The target is an ADP-ribosylation factor from Mycenaceae.

Target sequence: MGSNISSVAATAADRVVGSVLPKSFEIVMIGLDNAGKTSLVNRFKRRELPSGVLPATTTTIGSTIETIPFGRHSVTIRELGGADKIRPLWRRFFWNGHGFIFAVDASAPERFAEAKEELGLMWAEISEEHPILILANRMDLAGAAELHRISEALGVEELRVAKRRTVDIKAISAMTGEGTDEVLEWFVENISHQLIVEHNEAKTHVIQAW

Starting binder: DLPEKFRRFARRFGVPPNPKSYYVFIIFYLRAKRHFRGDPDFTFDSFLEFMSGYQDVFEEYVRRQ

Here is the predicted structure of the unmutated complex.
Amino acid sequence: MGSNISSVAATAADRVVGSVLPKSFEIVMIGLDNAGKTSLVNRFKRRELPSGVLPATTTTIGSTIETIPFGRHSVTIRELGGADKIRPLWRRFFWNGHGFIFAVDASAPERFAEAKEELGLMWAEISEEHPILILANRMDLAGAAELHRISEALGVEELRVAKRRTVDIKAISAMTGEGTDEVLEWFVENISHQLIVEHNEAKTHVIQAW
Amino acid sequence: DLPEKFRRFARRFGVPPNPKSYYVFIIFYLRAKRHFRGDPDFTFDSFLEFMSGYQDVFEEYVRRQ
């Protein structure tokens, strides 16, 4: 059937899609130092740049915030520093936003145990309403582990079955840009209905008061 | 009841009462209520105490509205 959404069908589809898709949402990105988080943020900002064309990065101290247009949405990515000393501060942001990215350097299997430990800590503290996406970054490097092995090393399937929270793992390369649009689409599709209800309820209260 | 709770929150933390700060307050409060659903120790007073450690985060979110 090639019929575009008719006025009646469009109304029904708009109600389902519009009620679950916020115009503006925030993703909090964490992960160990050297997981390539800043490069990922740069790639999300410049998704159309060719492979290998990204600015050099420096170590992120504290946090940085970038807001990125994606279709009808305005996506804010908050990157938190991953240095050992800074990780205790991650929990300050576990209440916020609409979803989380946990970035892992696919070419550093010697750090997978450390990453698993940190992922487990965040998993225990983040509200079950927040979707979590694990990004296996630097998949373009020759030494990168295969995705299924990274998933096994981090215990992703165990996490997936342990709680009702939406979680997945995806291969990505900040340098080539491969996988980047799929990440943002994943969040558009997986933001919890409850988080959208909270946003709408807050807007209603503000309008009633002002 | 939310307007009164917000007034108390704003006084406690010196937050200018405006649409942006009210919006962010509601988000933080609703999320805390759901997270601690069923916990008999969770009250608005305990929420205020919890937020005393998060005032800088709250203010940042208000600025971003």
């Amino acid at each position: 059937m090639g019929s575009n959404i008719s006025s009646v069908a469009a109304t029904a589809a708009d109600r389902v899609v519009g009620s679950v898709l916020p115009k503006s949402f925030e993703i909090v990105m964490i992960g160990l130092d050297n997981a390539g988080k800043t490069s990922l943020v740069n790639r999300f900002k410049r998704r159309e740049l060719p492979s290998g064309v990204l600015p050099a990065t420096t170590t992120t101290i504290g946090s940085t915030i970038e807001t990125i247009p994606f279709g009808r949405h305005s996506v804010t990515i908050r990157e938190l520093g991953g240095a050992d000393k800074i990780r205790p501060l991650w929990r300050r942001f576990f209440w916020n936003g609409h979803g989380f990215i946990f970035a892992v350097d696919a070419s550093a299997p010697e750090r997978f145990a450390e990453a698993k430990e940190e992922l487990g800590l965040m998993w225990a503290e983040i509200s079950e309403e927040h979707p979590i996406l694990i990004l296996a970054n630097r998949m373009d490097l020759a030494g990168a582990a295969e995705l299924h092995r990274i998933s096994e090393a981090l215990g992703v399937e165990e996490l997936r079955v342990a709680k009702r929270r939406t979680v997945d793992i995806k291969a990505i390369s900040a340098m080539t840009g491969e996988g980047t649009d799929e990440v943002l689409e994943w969040f558009v599709e997986n933001i919890s209905h409850q988080l959208i209800v909270e946003h709408n309820e807050a807007k209603t209260h503000v309008i009633q008061a002002w | 009841d939310l307007p009164e709770k917000f007034r108390r929150f704003a006084r406690r933390f010196g937050v200018p009462p405006n649409p942006k700060s009210y919006y962010v307050f509601i988000i933080f409060y609703l999320r805390a209520k759901r997270h601690f659903r069923g916990d008999p120790d969770f009250t608005f007073d305990s929420f205020l105490e919890f937020m005393s450690g998060y005032q800088d985060v709250f203010e940042e979110y208000v600025r971003r509205q």

All the structures and effects described here were computed, with each design judged at its predicted interface, and none was measured.

## Round 1: Position 30

With arginine in place of Leu30, in the binder's second helix, predicted affinity decreased sharply. The leucine had rested against target Glu201. The arginine formed a salt bridge with that residue and a hydrogen bond to target His205, but the binder shifted, losing its hydrogen bonds to target Gly97 and Arg92. The new charge pair may have cost more elsewhere than it gained locally, and the starting design remained the current lead.

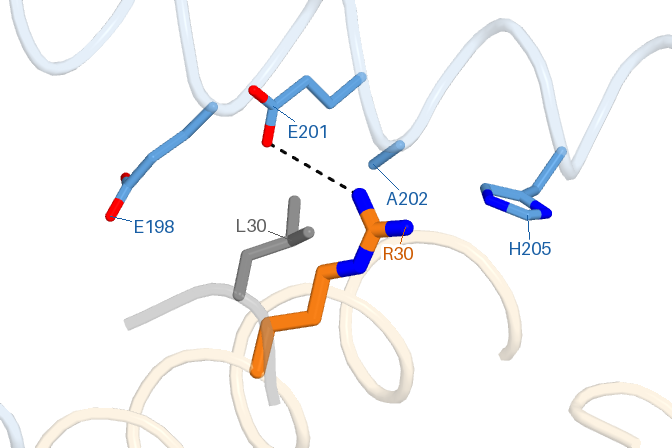
Arginine in place of binder Leu30 near target Glu201 and His205, with the old side chain gray, the new one orange and target residues blue. Only one of the repeated predictions is pictured each time, with dashes for its possible hydrogen bonds; only those that persist from model to model count as bonds in the text.

## Round 2: Position 50

Methionine in place of Phe50, in the binder's third helix, made a much poorer predicted binder. The phenylalanine had leaned on target Trp95, whereas the variant could not be placed reliably on the target. Methionine is also hydrophobic, so shape or flexibility may have mattered more than oiliness.

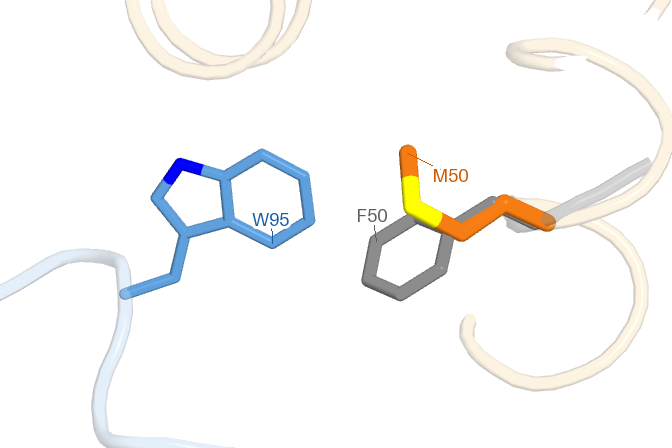
Methionine in place of binder Phe50, beside target Trp95.

## Round 3: Positions 27, 35, 50 and 57

The binder received methionine in place of both Ile27 and Phe50, and arginine in place of both His35 and Val57. Predicted affinity fell steeply. Arg35 paired with target Glu125, Arg57 hydrogen-bonded to target Thr76, and Met50 still met target Trp95. However, Met27 only grazed target Ala202, and the binder moved, losing contacts with target His205, Gly97 and Glu129. As in round 1, new polar bonds came with losses elsewhere.

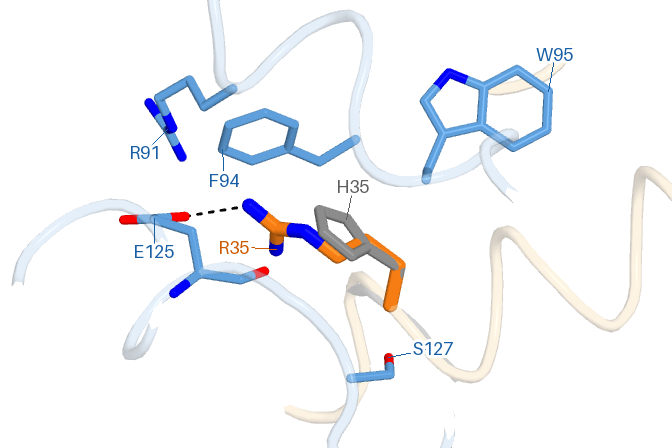
Arginine in place of binder His35 near target Trp95 and Glu125, with the old binder overlaid on the new pose.

## Round 4: Position 32

Isoleucine in place of Ala32, in the binder's second helix, caused a large decrease in predicted affinity. The alanine had sat directly against target Trp95, and with isoleucine no dependable binding arrangement emerged. The likely reason was that the tryptophan left room for little more than a methyl group.

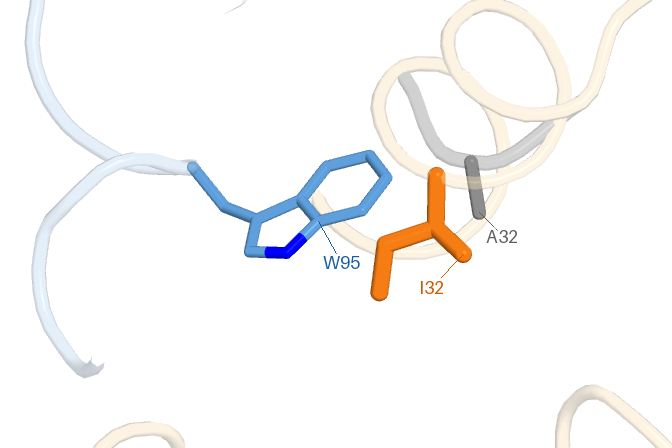
Isoleucine in place of binder Ala32 beside target Trp95, overlaid on the earlier pose.

## Round 5: Positions 30, 31, 34 and 50

This binder had serine in place of Leu30, histidine in place of Arg31, glutamate in place of Arg34 and asparagine in place of Phe50. It was a far poorer predicted binder, and its position on the target was uncertain. Both arginines had formed salt bridges with target Glu198, and Arg34 also with target Glu129, so Glu34 may have turned attraction into repulsion. Losing hydrophobic side chains beside target Glu201 and Trp95 could also have contributed.

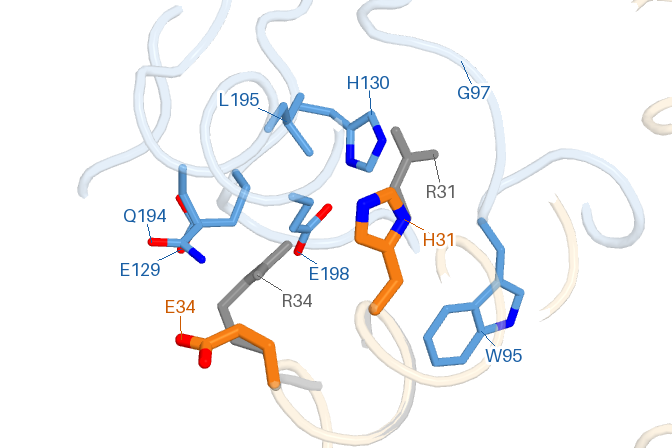
Histidine in place of binder Arg31 and glutamate in place of Arg34 near target Trp95, Glu129 and Glu198, overlaid on the earlier pose.

## Round 6: Position 56

Predicted affinity with tyrosine in place of Asp56, in the binder's third helix, was much lower. The aspartate had formed a salt bridge with target Arg92, which a bulky neutral ring cannot reproduce. The variant had no trustworthy pose, so lost charge and added bulk both remained possible causes.

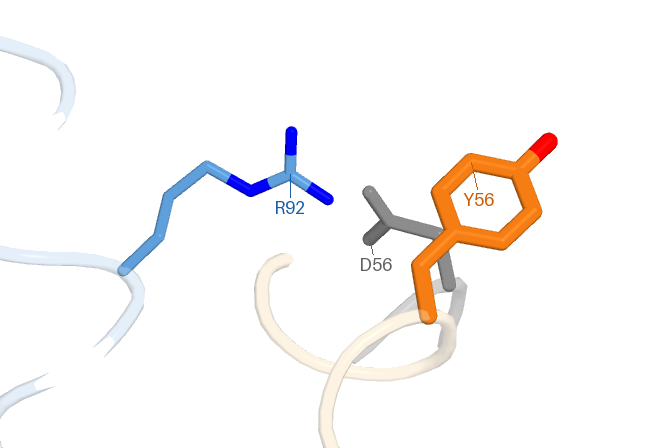
Tyrosine in place of binder Asp56, beside target Arg92.

## Round 7: Positions 3, 50 and 64

Arginine in place of Pro3, leucine in place of Phe50 and glutamine in place of Arg64 together increased predicted affinity. Arg3, in the binder's first helix, reached target Ala209, while Leu50 kept the contact with target Trp95. Arg64 had paired with target Glu26 but also lay near target Arg78. Neutral Gln64 settled against target Ser74 instead, perhaps relieving repulsion. The binder shifted, and its Arg31 gained a hydrogen bond to target His98. No mutation could be credited alone, and all three passed into the current lead.

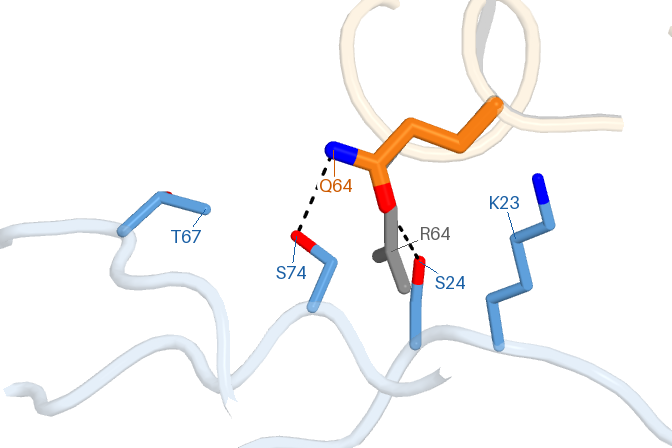
Glutamine in place of binder Arg64 near target Ser24 and Ser74, with the old binder overlaid on the new pose.

## Round 8: Positions 27, 61 and 64

With phenylalanine in place of Ile27, histidine in place of Tyr61 and leucine in place of Gln64, the design was a poorer predicted binder. Binder Phe27 added target Pro22 and His199 to the contacts with Glu198 and Ala202, and binder His61 stayed against target Ser24. Binder Leu64 merely brushed target Ser74 and its neighbors, suggesting that this polar patch suited an amide better than a hydrocarbon.

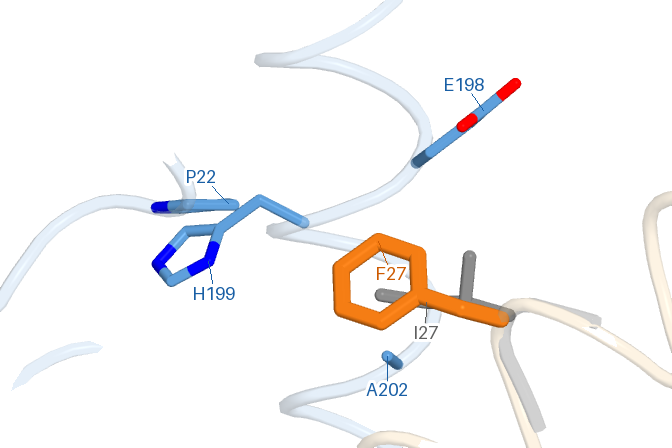
Phenylalanine in place of binder Ile27, among target Pro22, Glu198, His199 and Ala202.

## Round 9: Positions 19, 31, 32 and 64

The binder took tryptophan in place of both Pro19 and Arg31, and glutamate in place of both Ala32 and Gln64. Predicted affinity dropped heavily. Its Trp19 spread along the target helix from Lys203, while Glu32 and Glu64 paired with target Arg91 and Arg78, respectively. Its Trp31 lay against target Phe94 and Trp95 but gave up the arginine's bonds to target Gly97, His98 and Glu198. The binder moved, and its Tyr23 lost a hydrogen bond to target His199. The added contacts apparently did not compensate.

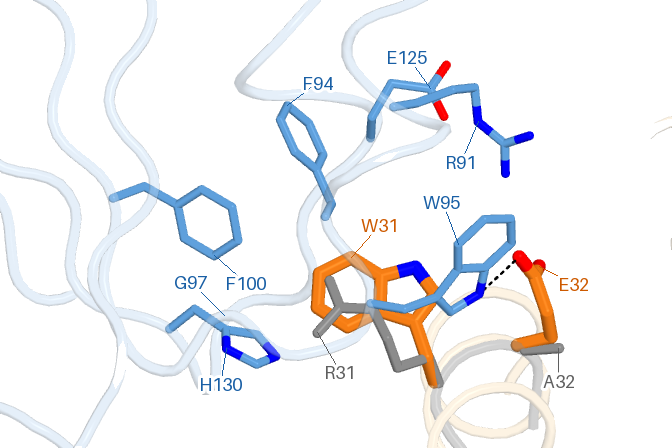
Tryptophan in place of binder Arg31 and glutamate in place of Ala32 near target Arg91, Phe94 and Trp95, with the old binder overlaid on the new pose.

## Round 10: Positions 23, 27, 28 and 30

Phenylalanine in place of both Tyr23 and Ile27, valine in place of Phe28 and arginine in place of Leu30 gave a much poorer predicted binder. No reliable pose was found. The binder had lost the hydroxyl that bonded to target His199 and the ring that met target Trp95 and Asn96. Arg30 had already lowered predicted affinity alone, so the other mutations could not be judged.

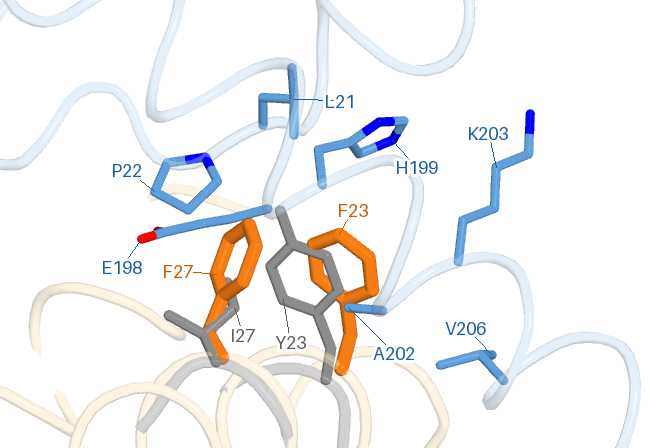
Phenylalanine in place of binder Tyr23 and Ile27, near target His199, Ala202 and Val206.

## Round 11: Positions 6, 22 and 31

With tyrosine in place of Phe6, phenylalanine in place of Tyr22 and lysine in place of Arg31, predicted affinity decreased greatly. Binder Tyr6 moved closer to target Trp210, and Phe22 kept the tyrosine's contacts. Binder Lys31 preserved the salt bridge with target Glu198 but lost the hydrogen bonds to target Gly97 and His98. This suggested that arginine's branched, hydrogen-bonding tip mattered beyond its charge.

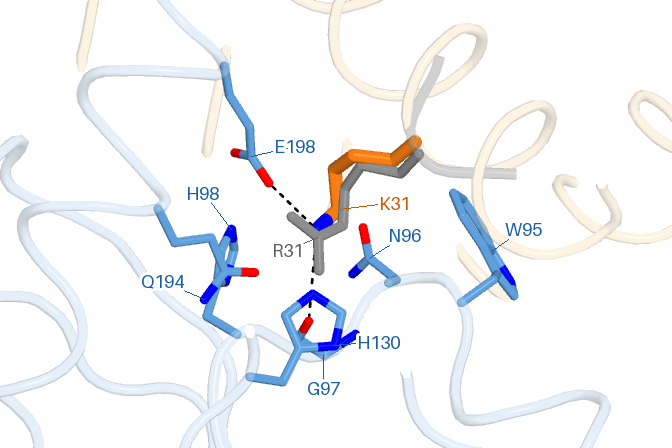
Lysine in place of binder Arg31, near target Gly97, His98 and Glu198.

## Round 12: Position 26

Tryptophan in place of Ile26, in the binder's second helix, decreased predicted affinity. The ring kept the isoleucine's contacts with target Ala202 and His205 and added Glu201. The contacts did not explain the decrease, though a large ring may have fitted awkwardly between closely opposed helices.

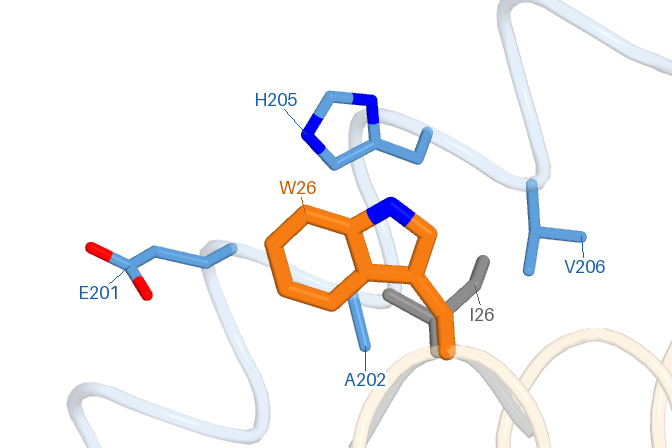
Tryptophan in place of binder Ile26, beside target Glu201, Ala202 and His205.

## Round 13: Position 61

Glutamate in place of Tyr61, in the binder's third helix, produced a better predicted binder. The tyrosine had simply rested on target Ser24, whereas the glutamate hydrogen-bonded to it, a plausible source of the gain. Binder Tyr23 also reached target Lys203, and binder Arg31 traded its hydrogen bond to target Gly97 for one to Asn96. Glu61 joined the current lead.

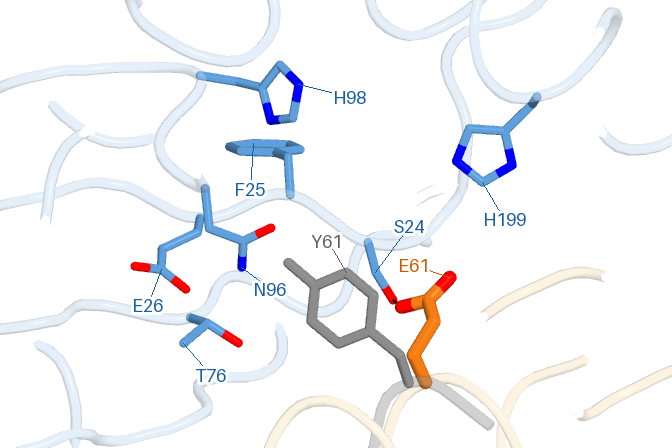
Glutamate in place of binder Tyr61, near target Ser24, Glu26 and Thr76.

## Round 14: Positions 3, 22 and 61

Phenylalanine in place of both Arg3 and Tyr22, with tryptophan in place of Glu61, left predicted affinity essentially unchanged. Binder Phe3 added target Trp210, and Phe22 added target His205. Binder Trp61 covered the target strand around Ser24 and hydrogen-bonded to Thr76 instead. These gains may have been offset as binder Ile27 lost target His199 and Ala202. The mutations were not kept.

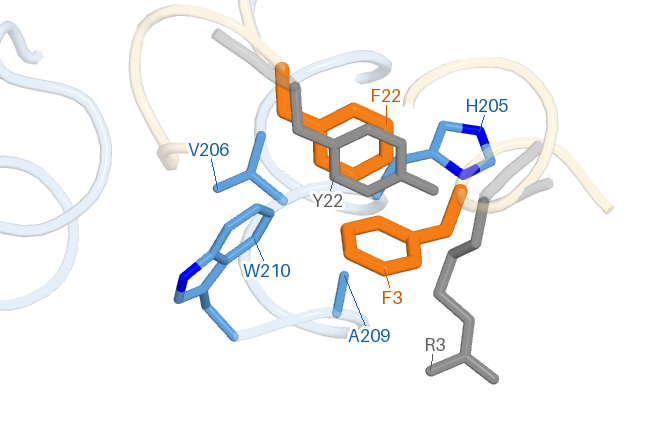
Phenylalanine in place of binder Tyr22 and Arg3, along target His205, Val206, Ala209 and Trp210.

## Round 15: Positions 32, 34, 61 and 64

The binder carried tryptophan in place of Ala32, asparagine in place of Arg34, glutamine in place of Glu61 and tyrosine in place of Gln64. Predicted affinity fell a long way, and the pose was doubtful. Crowding of target Trp95 by binder Trp32 would fit round 4. The mutations also removed the charge that paired with target Glu129 and replaced side chains that had hydrogen-bonded to target Ser24 and Ser74.

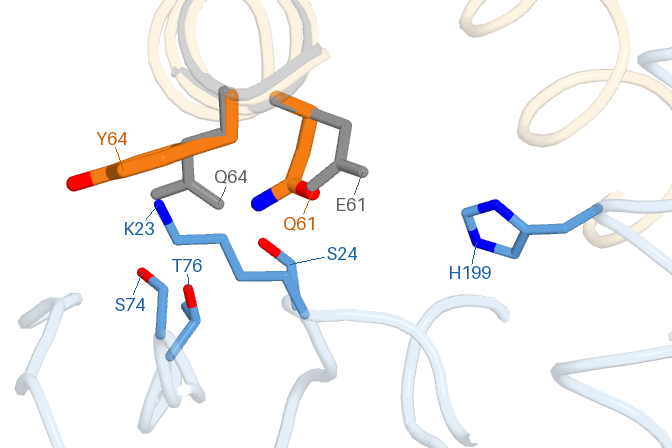
Glutamine in place of binder Glu61 and tyrosine in place of Gln64 near target Ser24 and Ser74, overlaid on the earlier pose.

## Round 16: Positions 27, 34, 35 and 57

Arginine in place of Ile27, tyrosine in place of Arg34, valine in place of His35 and isoleucine in place of Val57 yielded a far poorer predicted binder. In a shifted pose, binder Arg27 left target His199 and Ala202 and bonded to target Asn96, which binder Arg31 released, as though the arginines competed. Binder Tyr34 lacked the salt bridge with target Glu129, Val35 lost target Trp95, and Ile57 only skimmed the surface.

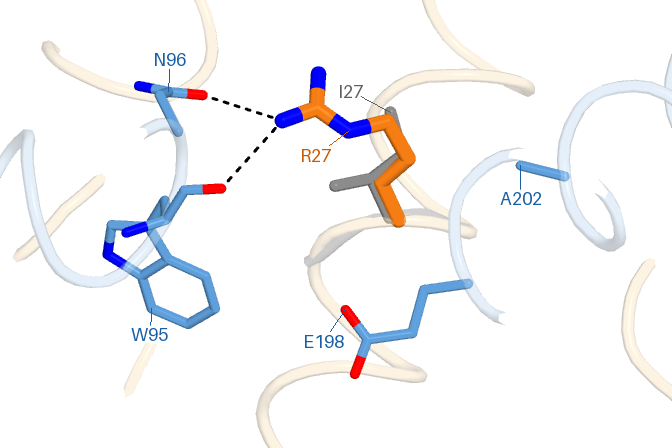
Arginine in place of binder Ile27 near target Asn96, Glu198 and Ala202, with the old binder overlaid on the new pose.

## Round 17: Positions 18, 26, 27 and 60

With aspartate in place of Asn18, valine in place of Ile26, leucine in place of Ile27 and glutamine in place of Glu60, predicted affinity increased. Binder Asp18, in a loop, remained peripheral. Val26 held target Ala202 and His205 with less bulk, and Leu27 added target Glu198 to His199 and Ala202. Binder Glu60 had lacked a steady partner, but Gln60 hydrogen-bonded to target Thr67 and Thr76. Either the closer helix fit or these bonds could have helped, and all four mutations entered the current lead.

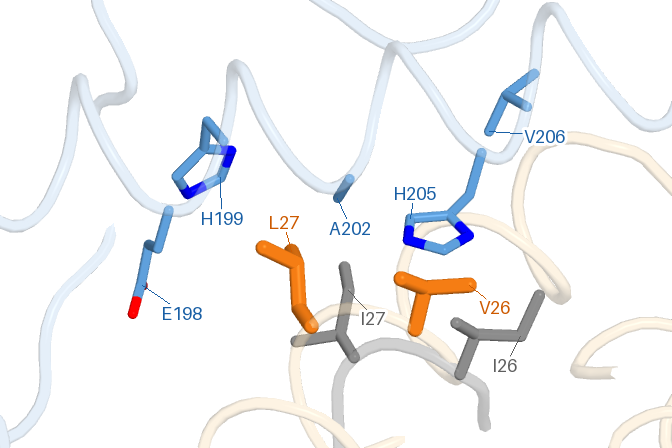
Leucine in place of binder Ile27 and valine in place of Ile26, against target Glu198, His199, Ala202 and His205.

## Round 18: Positions 32, 50 and 60

Methionine in place of Ala32, phenylalanine in place of Leu50 and glutamate in place of Gln60 brought a large decrease in predicted affinity. Binder Met32 still touched target Trp95, but Phe50 turned to target Arg92, and binder Phe36 and Phe47 lost the tryptophan too, possibly through crowding. Binder Glu60 did not keep the hydrogen bonds to target Thr67 and Thr76.

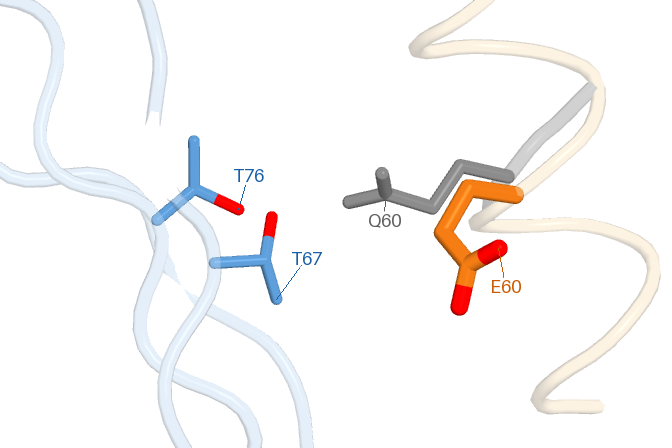
Glutamate in place of binder Gln60, near target Thr67 and Thr76.

## The overall lead

The round 17 design finished best. It was a far better predicted binder than the start, and its interface was modelled with confidence.

Final binder: DLREKFRRFARRFGVPPDPKSYYVFVLFYLRAKRHFRGDPDFTFDSFLELMSGYQDVFEQEVRQQ

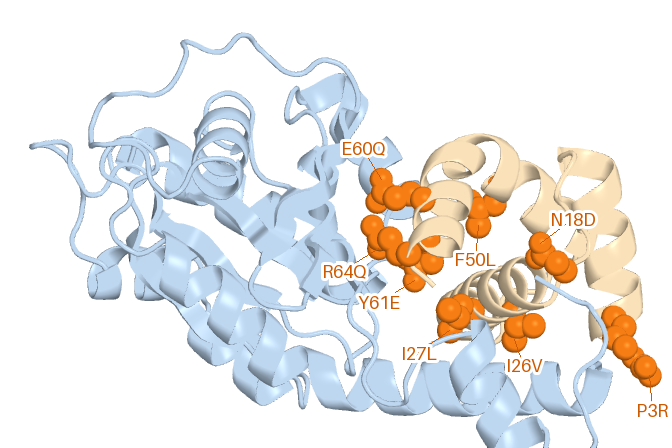
The final complex, with the target pale blue, the binder pale orange and side chains that differ from the start as orange spheres.

## What the predictions favor

The predictions favor a snug, largely hydrophobic cradle for target Trp95, formed by binder Phe28, Ala32, His35, Phe36, Phe47, Leu50, Met51 and Tyr54. Position 32 should stay small, since every larger residue tried came with a steep predicted loss. Leucine or phenylalanine was preferable to methionine at position 50.

Along the target helix from Glu198 to Ala209, they favor modest aliphatic side chains at binder positions 26, 27 and 30, with aromatic rings at 22 and 23 and the Tyr23 hydroxyl bonded to target His199. Binder Arg31 and Arg34 suit the acidic target residues Glu198 and Glu129, with Arg31 also hydrogen-bonding to the loop beside Trp95.

On the target's strands, they favor glutamines at binder positions 60 and 64, facing threonines and serines. Glutamate did better than tyrosine at position 61, although its bond to target Ser24 did not persist in the final model.

The changes to avoid are extra bulk at binder positions 26 and 32, arginine at 30, tyrosine at 56 and probably any replacement of Arg31. New salt bridges and larger rings generally failed to raise predicted affinity when they came at the expense of established contacts.